# Mutations in a nanobody designed against bacterial ribosomal protein bS6

The target is bacterial small ribosomal subunit protein bS6.

Target sequence: MRYYETIFIVHPNLNEEECKEVVRKFGGLLERYKGALVKVEEWGNQRLAYQVKKSDRGHFVLMGFCADPGLVPEFERDLKLDDRVLKFQTVKVSDHADPNEMIQKQNEGKKQEVSEAPAALPSEVPAEQPAEEVKADVRQE

Starting nanobody, numbered sequentially along the chain: QVQLQESGGGLVQPGGSLRLSCAASGTLASILLIGWYRQAPGKERELVASILSDGFAAYAESVEGRFTISRDNVKNTLYLQMNSLKPEDTAMYYCRDMVRNSWGQGTQVTVSS

Co-folded model of the target and the binder:
Amino acid sequence: MRYYETIFIVHPNLNEEECKEVVRKFGGLLERYKGALVKVEEWGNQRLAYQVKKSDRGHFVLMGFCADPGLVPEFERDLKLDDRVLKFQTVKVSDHADPNEMIQKQNEGKKQEVSEAPAALPSEVPAEQPAEEVKADVRQE
Amino acid sequence: QVQLQESGGGLVQPGGSLRLSCAASGTLASILLIGWYRQAPGKERELVASILSDGFAAYAESVEGRFTISRDNVKNTLYLQMNSLKPEDTAMYYCRDMVRNSWGQGTQVTVSS
């Protein structure tokens, strides 16, 4: 499989539940087309540089997914036909990807994002190491 | 992992202008969505502007009409032109590959009277 990333912009007049329905629809289409959804991120409403379909705002949604190349044209056709979608764009990120590895990288990326903030991670890591002191009777050196 | 390096920050008076630059170590054109974030003291990071690989830009309401994001795929550089700067624009500004969650190290912008 290959790894793709699609951004699509949802009409801002949708409430939270309606936006979740759009996300569920396109996540479900990826599965129906035998793709594997790796991540979904919602970036919130942002003002657009110019109007798209008479809207000057939009709700940005990112989907990362693994698929065979034949999926992407079908997925984009469905995005184009949905009036709730103002704009979309897809890029191929990798020619060879394993869905399980990509999901693991997503989980590690969340930890790295926390680490990049000058944050509590160093204090949390040392706290986990006292468990090795509790296992002092198992230190077999 | 794409490395991002910001520059162009500094001290400026209210009403002034700055242009921030973000140099990408890889091919900028292959980055689907890239943007500028800022973090003021005591606040969370906020998205300021973003730009798709085809040049389509979006902005936070707080900077609408004052800031312009652009990308130069030949120079592999993302720009943020900041005009009519206000004291509330004072923050550390970060470039982010929003798809791969890669951050630059940041550049400080200080607007003081």
């Amino acid at each position: 499989m290959r790894y793709y990333e699609t951004i699509f912009i949802v009409h801002p007049n949708l409430n939270e539940e309606e936006c979740k329905e759009v996300v569920r629809k396109f996540g479900g289409l990826l599965e129906r087309y035998k793709g594997a959804l790796v991540k979904v991120e919602e970036w919130g409403n942002q003002r657009l540089a110019y109007q798209v379909k008479k809207s000057d705002r939009g709700h940005f949604v990112l989907m990362g997914f693994c698929a065979d190349p034949g999926l992407v044209p079908e997925f984009e056709r469905d995005l184009k036909l949905d009036d709730r979608v103002l704009k979309f764009q897809t890029v191929k990120v990798s020619d060879h990807a394993d869905p399980n590895e990509m999901i693991q990288k997503q989980n590690e990326g969340k930890k790295q994002e926390v680490s990049e903030a000058p944050a509590a991670l160093p204090s949390e890591v040392p706290a986990e190491q006292p468990a090795e002191e509790v296992k002092a009777d198992v230190r077999q050196e | 992992q794409v490395q991002l390096q910001e520059s162009g920050g500094g001290l400026v008076q209210p009403g002034g202008s700055l242009r921030l630059s973000c140099a990408a170590s890889g091919t900028l054109a292959s980055i689907l969505l890239i943007g500028w974030y800022r973090q003021a003291p005591g606040k969370e990071r906020e998205l300021v502007a973003s730009i798709l690989s085809d040049g389509f830009a979006a902005y936070a309401e707080s900077v609408e009409g004052r800031f312009t994001i652009s990308r130069d795929n030949v120079k592999n550089t993302l720009y943020l032109q900041m005009n009519s700067l206000k004291p509330e624009d004072t923050a550390m500004y970060y470039c982010r590959d929003m798809v791969r969650n890669s951050w630059g190290q940041g550049t400080q912008v200080t607007v003081s009277s």

All structures and outcomes here are computed predictions, and none has been tested by experiment.

## D54Q

With D54Q in the binder's CDR2, predicted binding stays about the same. Neither the starting design nor the mutant can be placed on the target with confidence, so there are no reliable contacts by which to judge the loss of the negative charge. The starting design remains the incumbent, the best design so far.

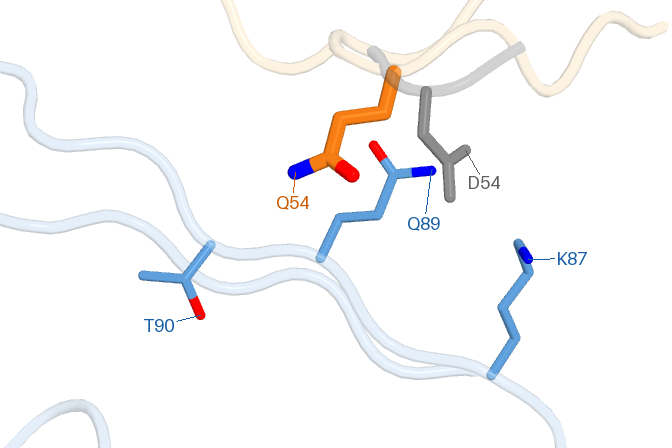
D54Q is shown with the old side chain in gray, the new one in orange, and target residues Lys87, Gln89 and Thr90 in blue. These views use one predicted model apiece and draw its polar contacts as dashes; the text follows the consensus of the predictions, so the two can differ.

## L33F

L33F in CDR1 sends predicted binding far above that of the incumbent. The binder now adopts a well-defined pose, with its Phe33 against target Ile7, Trp43 and Phe60. The broad aromatic ring probably covers this hydrophobic patch of β-sheet more fully than leucine can, giving the interface an anchor. L33F is carried forward.

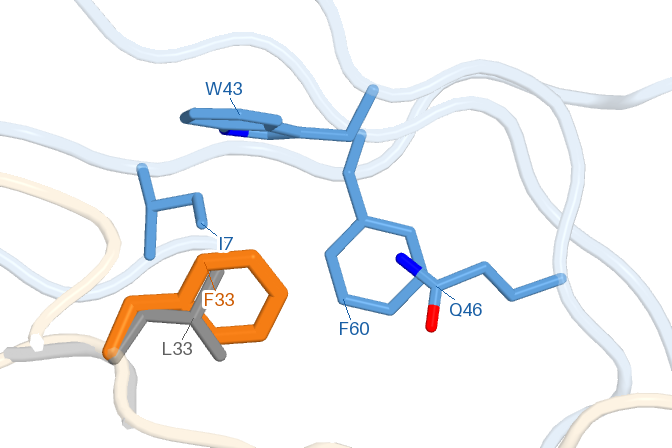
L33F is shown with target Ile7, Trp43, Gln46 and Phe60, the old binder superposed on the new pose.

## A58P

According to the model, A58P in CDR2 greatly lowers affinity. Binder Ala58 nestles against target Gln46, Leu48 and Phe60, whereas the proline mutant has no dependable placement. Proline restricts the backbone and removes an amide hydrogen, which may distort a segment that lies close along the target. Ala58 is kept.

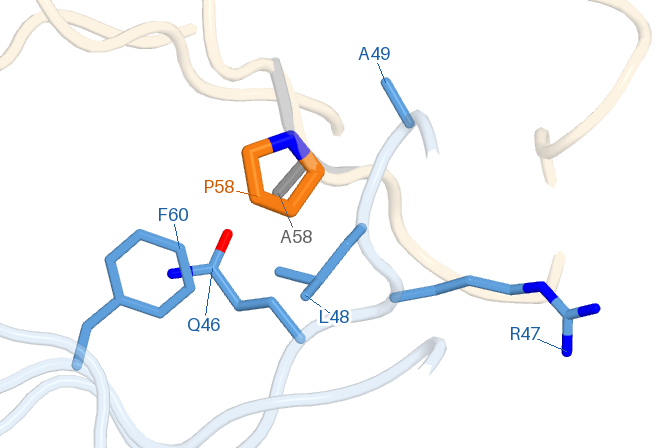
A58P is superposed on the earlier pose, beside target Gln46, Leu48 and Phe60.

## V99L

Following V99L in CDR3, the binder is expected to bind far less tightly. Its Val99 contacts target Glu5 and Leu62 and makes a backbone hydrogen bond to target Lys39. With leucine, the position of the whole binder becomes uncertain. Both side chains are hydrophobic, so the likely difficulty is leucine's longer reach or different branching. The mutation is dropped.

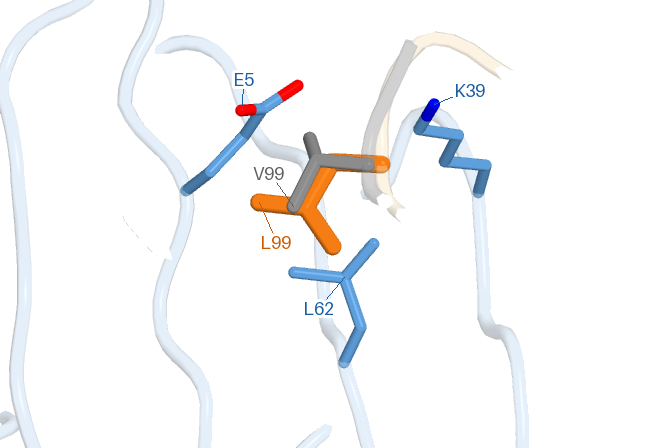
V99L is superposed on the earlier pose, beside target Glu5, Lys39 and Leu62.

## R100Y

When R100Y is made in CDR3, predicted binding falls sharply. Binder Arg100 forms a salt bridge with target Glu5 and rests against target Val93, although it also lies near the positive charge of target Lys39. The tyrosine mutant lacks a reliable pose, suggesting that the salt bridge is worth more than relief from that repulsion. Arg100 stays.

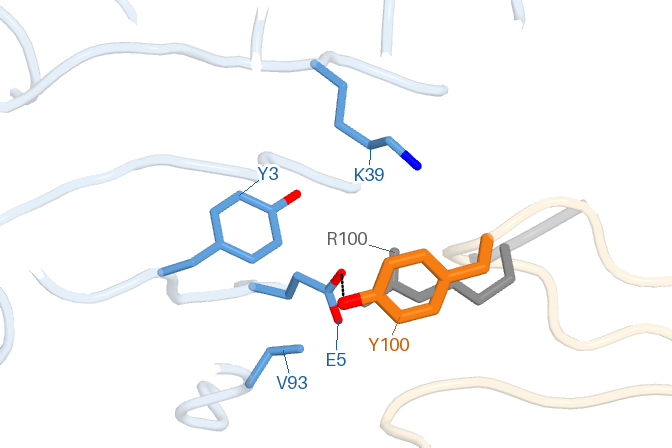
R100Y is shown with target Tyr3, Glu5, Lys39 and Val93.

## V99P

V99P puts predicted binding far ahead of the incumbent's. The pose shifts, and binder Pro99 keeps the backbone hydrogen bond to target Lys39 while trading valine's contacts with target Glu5 and Leu62 for packing against target Trp43. Proline rings often sit well on aromatic faces, and this compact residue may also hold CDR3 in a suitable shape. L33F+V99P becomes the incumbent.

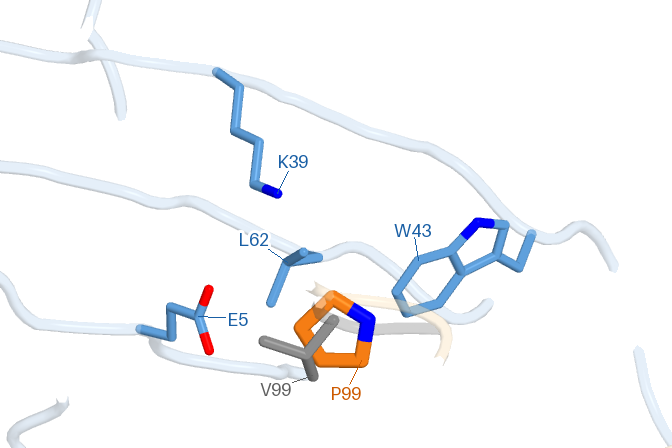
V99P is shown with target Glu5, Lys39, Trp43 and Leu62, the old binder superposed on the new pose.

## F56D

The model indicates that F56D in CDR2 reduces affinity by a large margin. Binder Phe56 lies among target Ile9, Leu48, Tyr50, Val52 and Lys87. In a shifted pose, aspartate gives up this packing for a salt bridge with target Lys87, and binder Arg100 is no longer close to target Lys39. These electrostatic gains apparently cannot repay the loss of a ring in a largely nonpolar site. Phe56 is retained.

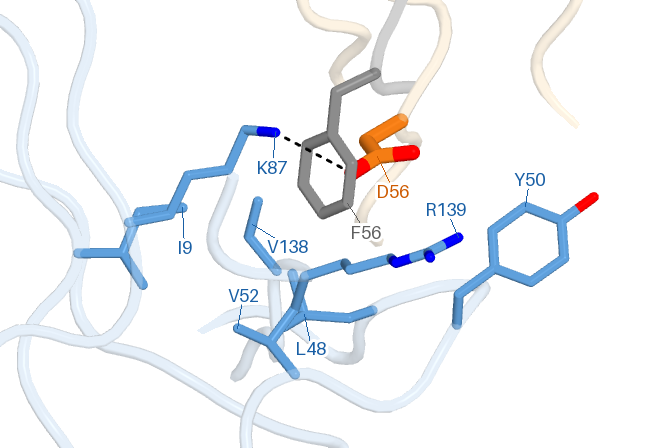
F56D is shown with target Ile9, Leu48, Tyr50, Val52 and Lys87.

## D54Y

After D54Y, the binder is predicted to hold the target less tightly. In the incumbent, binder Asp54 forms a salt bridge with target Lys87. Tyrosine instead lies against target Gln89 and makes a backbone hydrogen bond to it.

As the pose moves, binder Leu32 gains contact with target Thr6, and binder Pro99 with target Glu5 and Leu62. Binder Leu52 and Ala58 part from target Lys87 and Leu48, respectively. The missing charge pair probably outweighs the new packing, and the mutant is set aside.

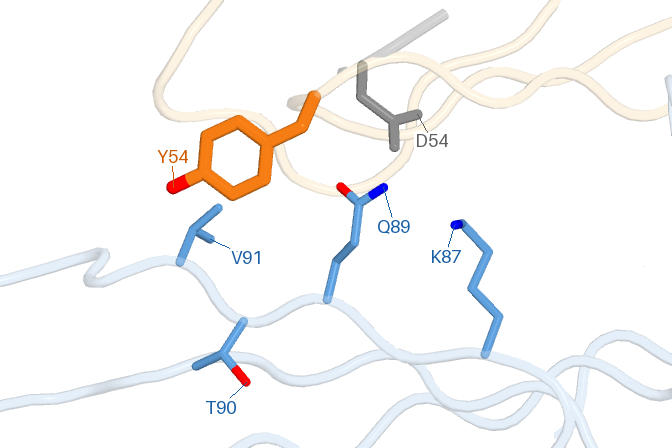
D54Y is shown with target Lys87, Gln89, Thr90 and Val91.

## L52R

If L52R is made in CDR2, modelled binding goes down. Binder Leu52 contacts target Ile7 and Lys87. Arginine preserves these contacts and adds a hydrogen bond to target Gln89, but it places a positive charge beside the lysine. The pose changes, breaking the salt bridges from binder Asp54 to target Lys87 and from binder Glu64 to target Arg47. Charge repulsion is a plausible cause, and the incumbent stands.

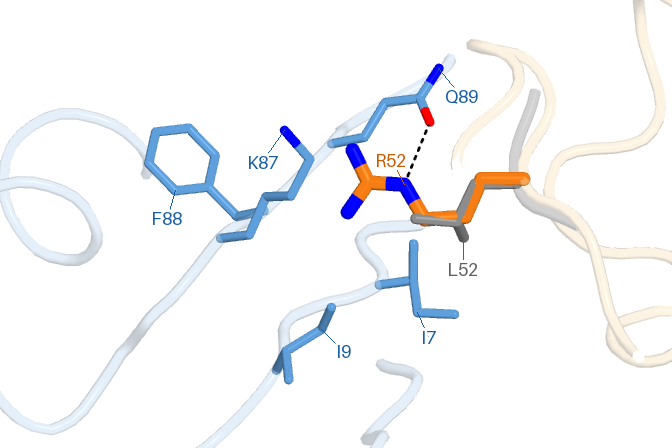
L52R is shown with target Ile7, Lys87 and Gln89, the old binder superposed on the new pose.

## P99N

P99N leaves predicted binding far below the incumbent's. Binder Asn99 retains the backbone hydrogen bond to target Lys39, but leaves target Trp43 to touch and hydrogen-bond with target Glu5. In the altered pose, binder Arg100 loses both its salt bridge to that glutamate and its proximity to target Lys39, and binder Leu52 separates from target Lys87. Asparagine may loosen the loop and compete with the neighboring arginine for its partner. Pro99 is kept.

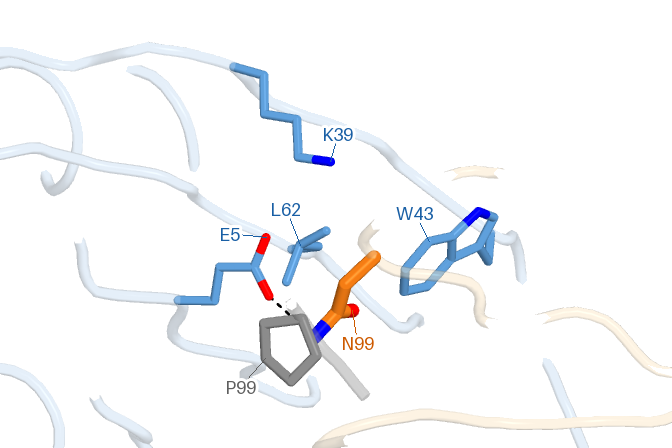
P99N is shown with target Glu5, Lys39, Trp43 and Leu62.

## R100Y alongside Pro99

Per the model, R100Y also lowers affinity severely when it is made next to Pro99. This time the binder keeps a defined, though shifted, pose in which its Tyr100 only grazes target Glu5, Lys39 and Val93. Binder Asp54 gains a hydrogen bond to target Gln89, and binder Pro99 and Asn101 reach target Leu62 and Glu113, respectively. These additions do not appear to make up for the lost salt bridge, and the mutation is again dropped.

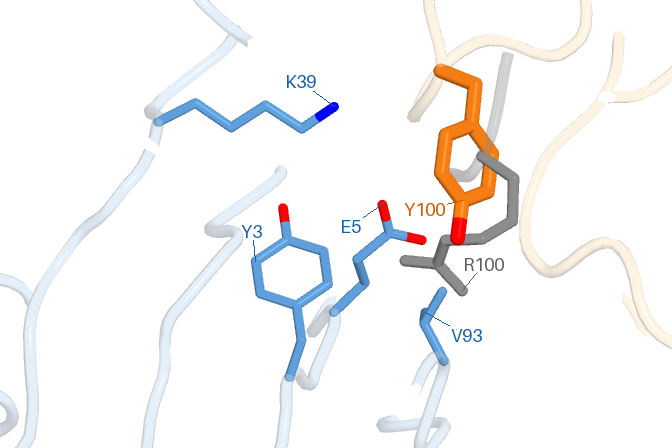
R100Y is shown near target Tyr3, Glu5, Lys39 and Val93.

## D54L

Following D54L, weaker binding is expected. Binder Leu54 leans on target Gln89 but cannot form the salt bridge with target Lys87, which also loses its contact with binder Leu52 as the pose adjusts. Together with D54Y, this points to the value of a negative charge here. The neutral result for D54Q probably reflects a starting design with no settled interface to disrupt. Asp54 stays.

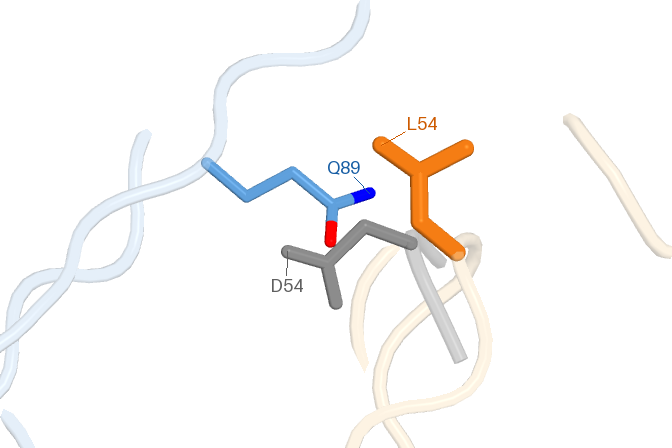
D54L is shown with target Gln89, the old binder superposed on the new pose.

## L52Y

With L52Y, computed binding drops steeply. Binder Tyr52 keeps leucine's contacts with target Ile7 and Lys87, extends to target Ile9, Phe60 and Gln89, and hydrogen-bonds to the backbone of target Ile7. Binder Arg100 also escapes the like charge of target Lys39. These contacts look favorable and do not explain the result, although a bulky ring with a polar tip may be costly to bury here. The incumbent is unchanged.

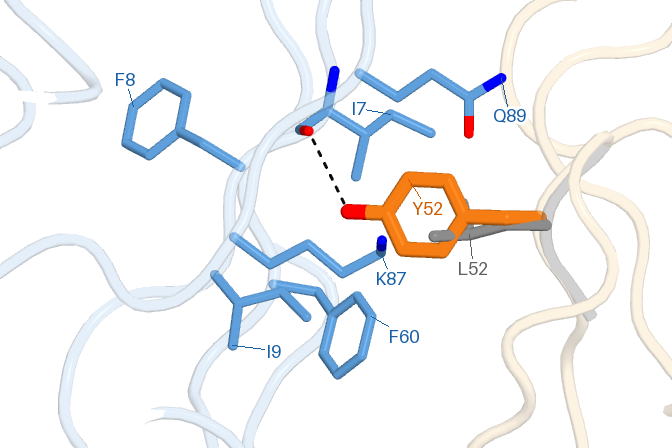
L52Y is shown with target Ile7, Ile9, Phe60, Lys87 and Gln89.

## Y59L

Y59L in CDR2 brings predicted binding down relative to the incumbent. Either residue at binder position 59 makes a main-chain hydrogen bond with the backbone of target Arg47. The pose moves, however: binder Ala58 loses target Leu48, while binder Leu32, Arg96 and Pro99 meet target Thr6, Trp43 and Leu62, respectively. The contacts offer no clear cause, though tyrosine may help support this stretch of the binder. Tyr59 is retained.

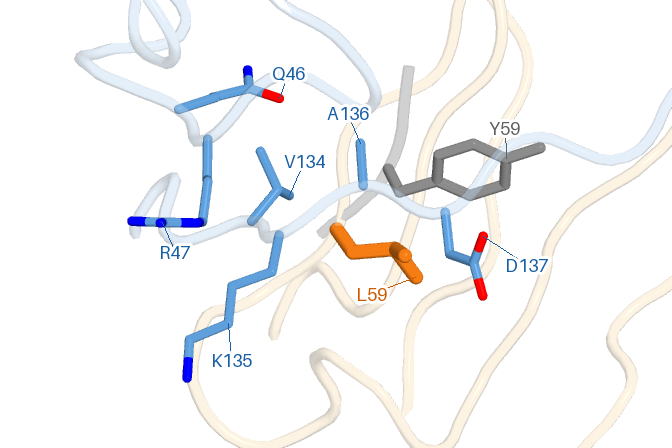
Y59L is shown with target residues including Gln46 and Arg47.

## R100I

The model predicts a large loss of affinity for R100I. The pose shifts, and binder Ile100 makes only glancing contact with target Glu5, where arginine forms a salt bridge. An aliphatic replacement thus fares poorly just as an aromatic one does, which suggests that this position depends on arginine's charge and reach. The mutation is not kept.

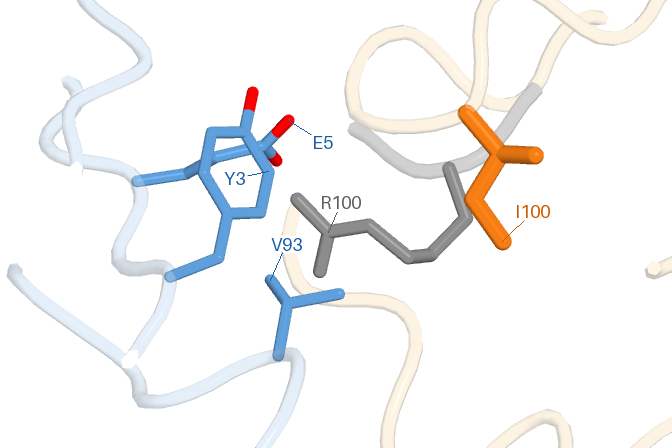
R100I is shown with target Tyr3, Glu5 and Val93.

## L52I

After L52I, the binder is expected to bind more tightly. With a shift in pose, its Ile52 stays on target Ile7 and exchanges contact with target Lys87 for target Phe60 and Gln89. Binder Pro99 also picks up target Leu62. Branching nearer the backbone probably fits the sheet better, without the charge of arginine or the bulk of tyrosine. L52I is carried forward.

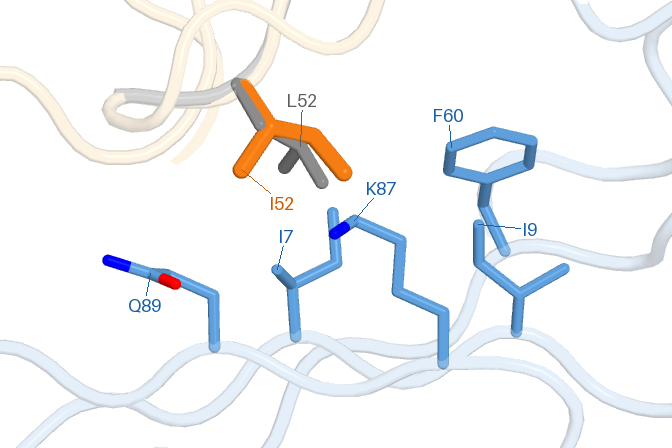
L52I is shown with target Ile7, Phe60, Lys87 and Gln89, the old binder superposed on the new pose.

## L33F+L52I+V99P

The best design overall is L33F+L52I+V99P. Its interface is modelled with confidence, and its predicted binding is far better than that of the starting nanobody.

Final sequence: QVQLQESGGGLVQPGGSLRLSCAASGTLASILFIGWYRQAPGKERELVASIISDGFAAYAESVEGRFTISRDNVKNTLYLQMNSLKPEDTAMYYCRDMPRNSWGQGTQVTVSS

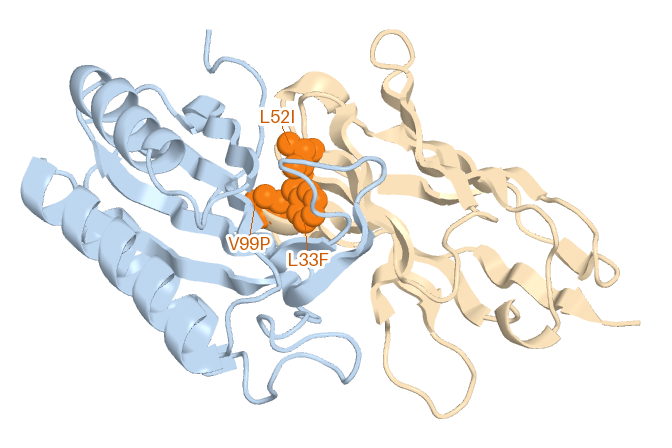
The whole complex is shown with the target in pale blue, the binder in pale orange, and the side chains of L33F+L52I+V99P as orange spheres.

The predictions favor a binder that covers the nonpolar face of the target's sheet with closely fitting side chains. Binder position 33 does best with an aromatic ring against target Ile7, Trp43 and Phe60, and position 56 with another among target Ile9, Leu48, Tyr50 and Val52. Binder position 52 prefers a medium-sized aliphatic residue, isoleucine being the best tried. Position 99 prefers proline, which lies against target Trp43 and Leu62.

Polar contacts frame this core. The predictions favor a negative charge at binder position 54 for target Lys87, and arginine at position 100 for target Glu5. Binder Ala57 and Tyr59 pair through their backbones with target Ala49 and Arg47, and in this segment alanine is preferred to proline at 58 and tyrosine to leucine at 59. The final model also has binder Leu32 on the sheet and salt bridges from binder Glu61 and Glu64 to target Arg57 and Arg47, but no mutant tests these positions directly.

The changes to avoid in the binder, according to the predictions, are positive charge or extra bulk at 52, aspartate in place of the ring at 56, leucine or asparagine at 99, and uncharged replacements at 54 or 100. Added contacts alone are a poor guide, since several mutants gain them and are still predicted to bind less well.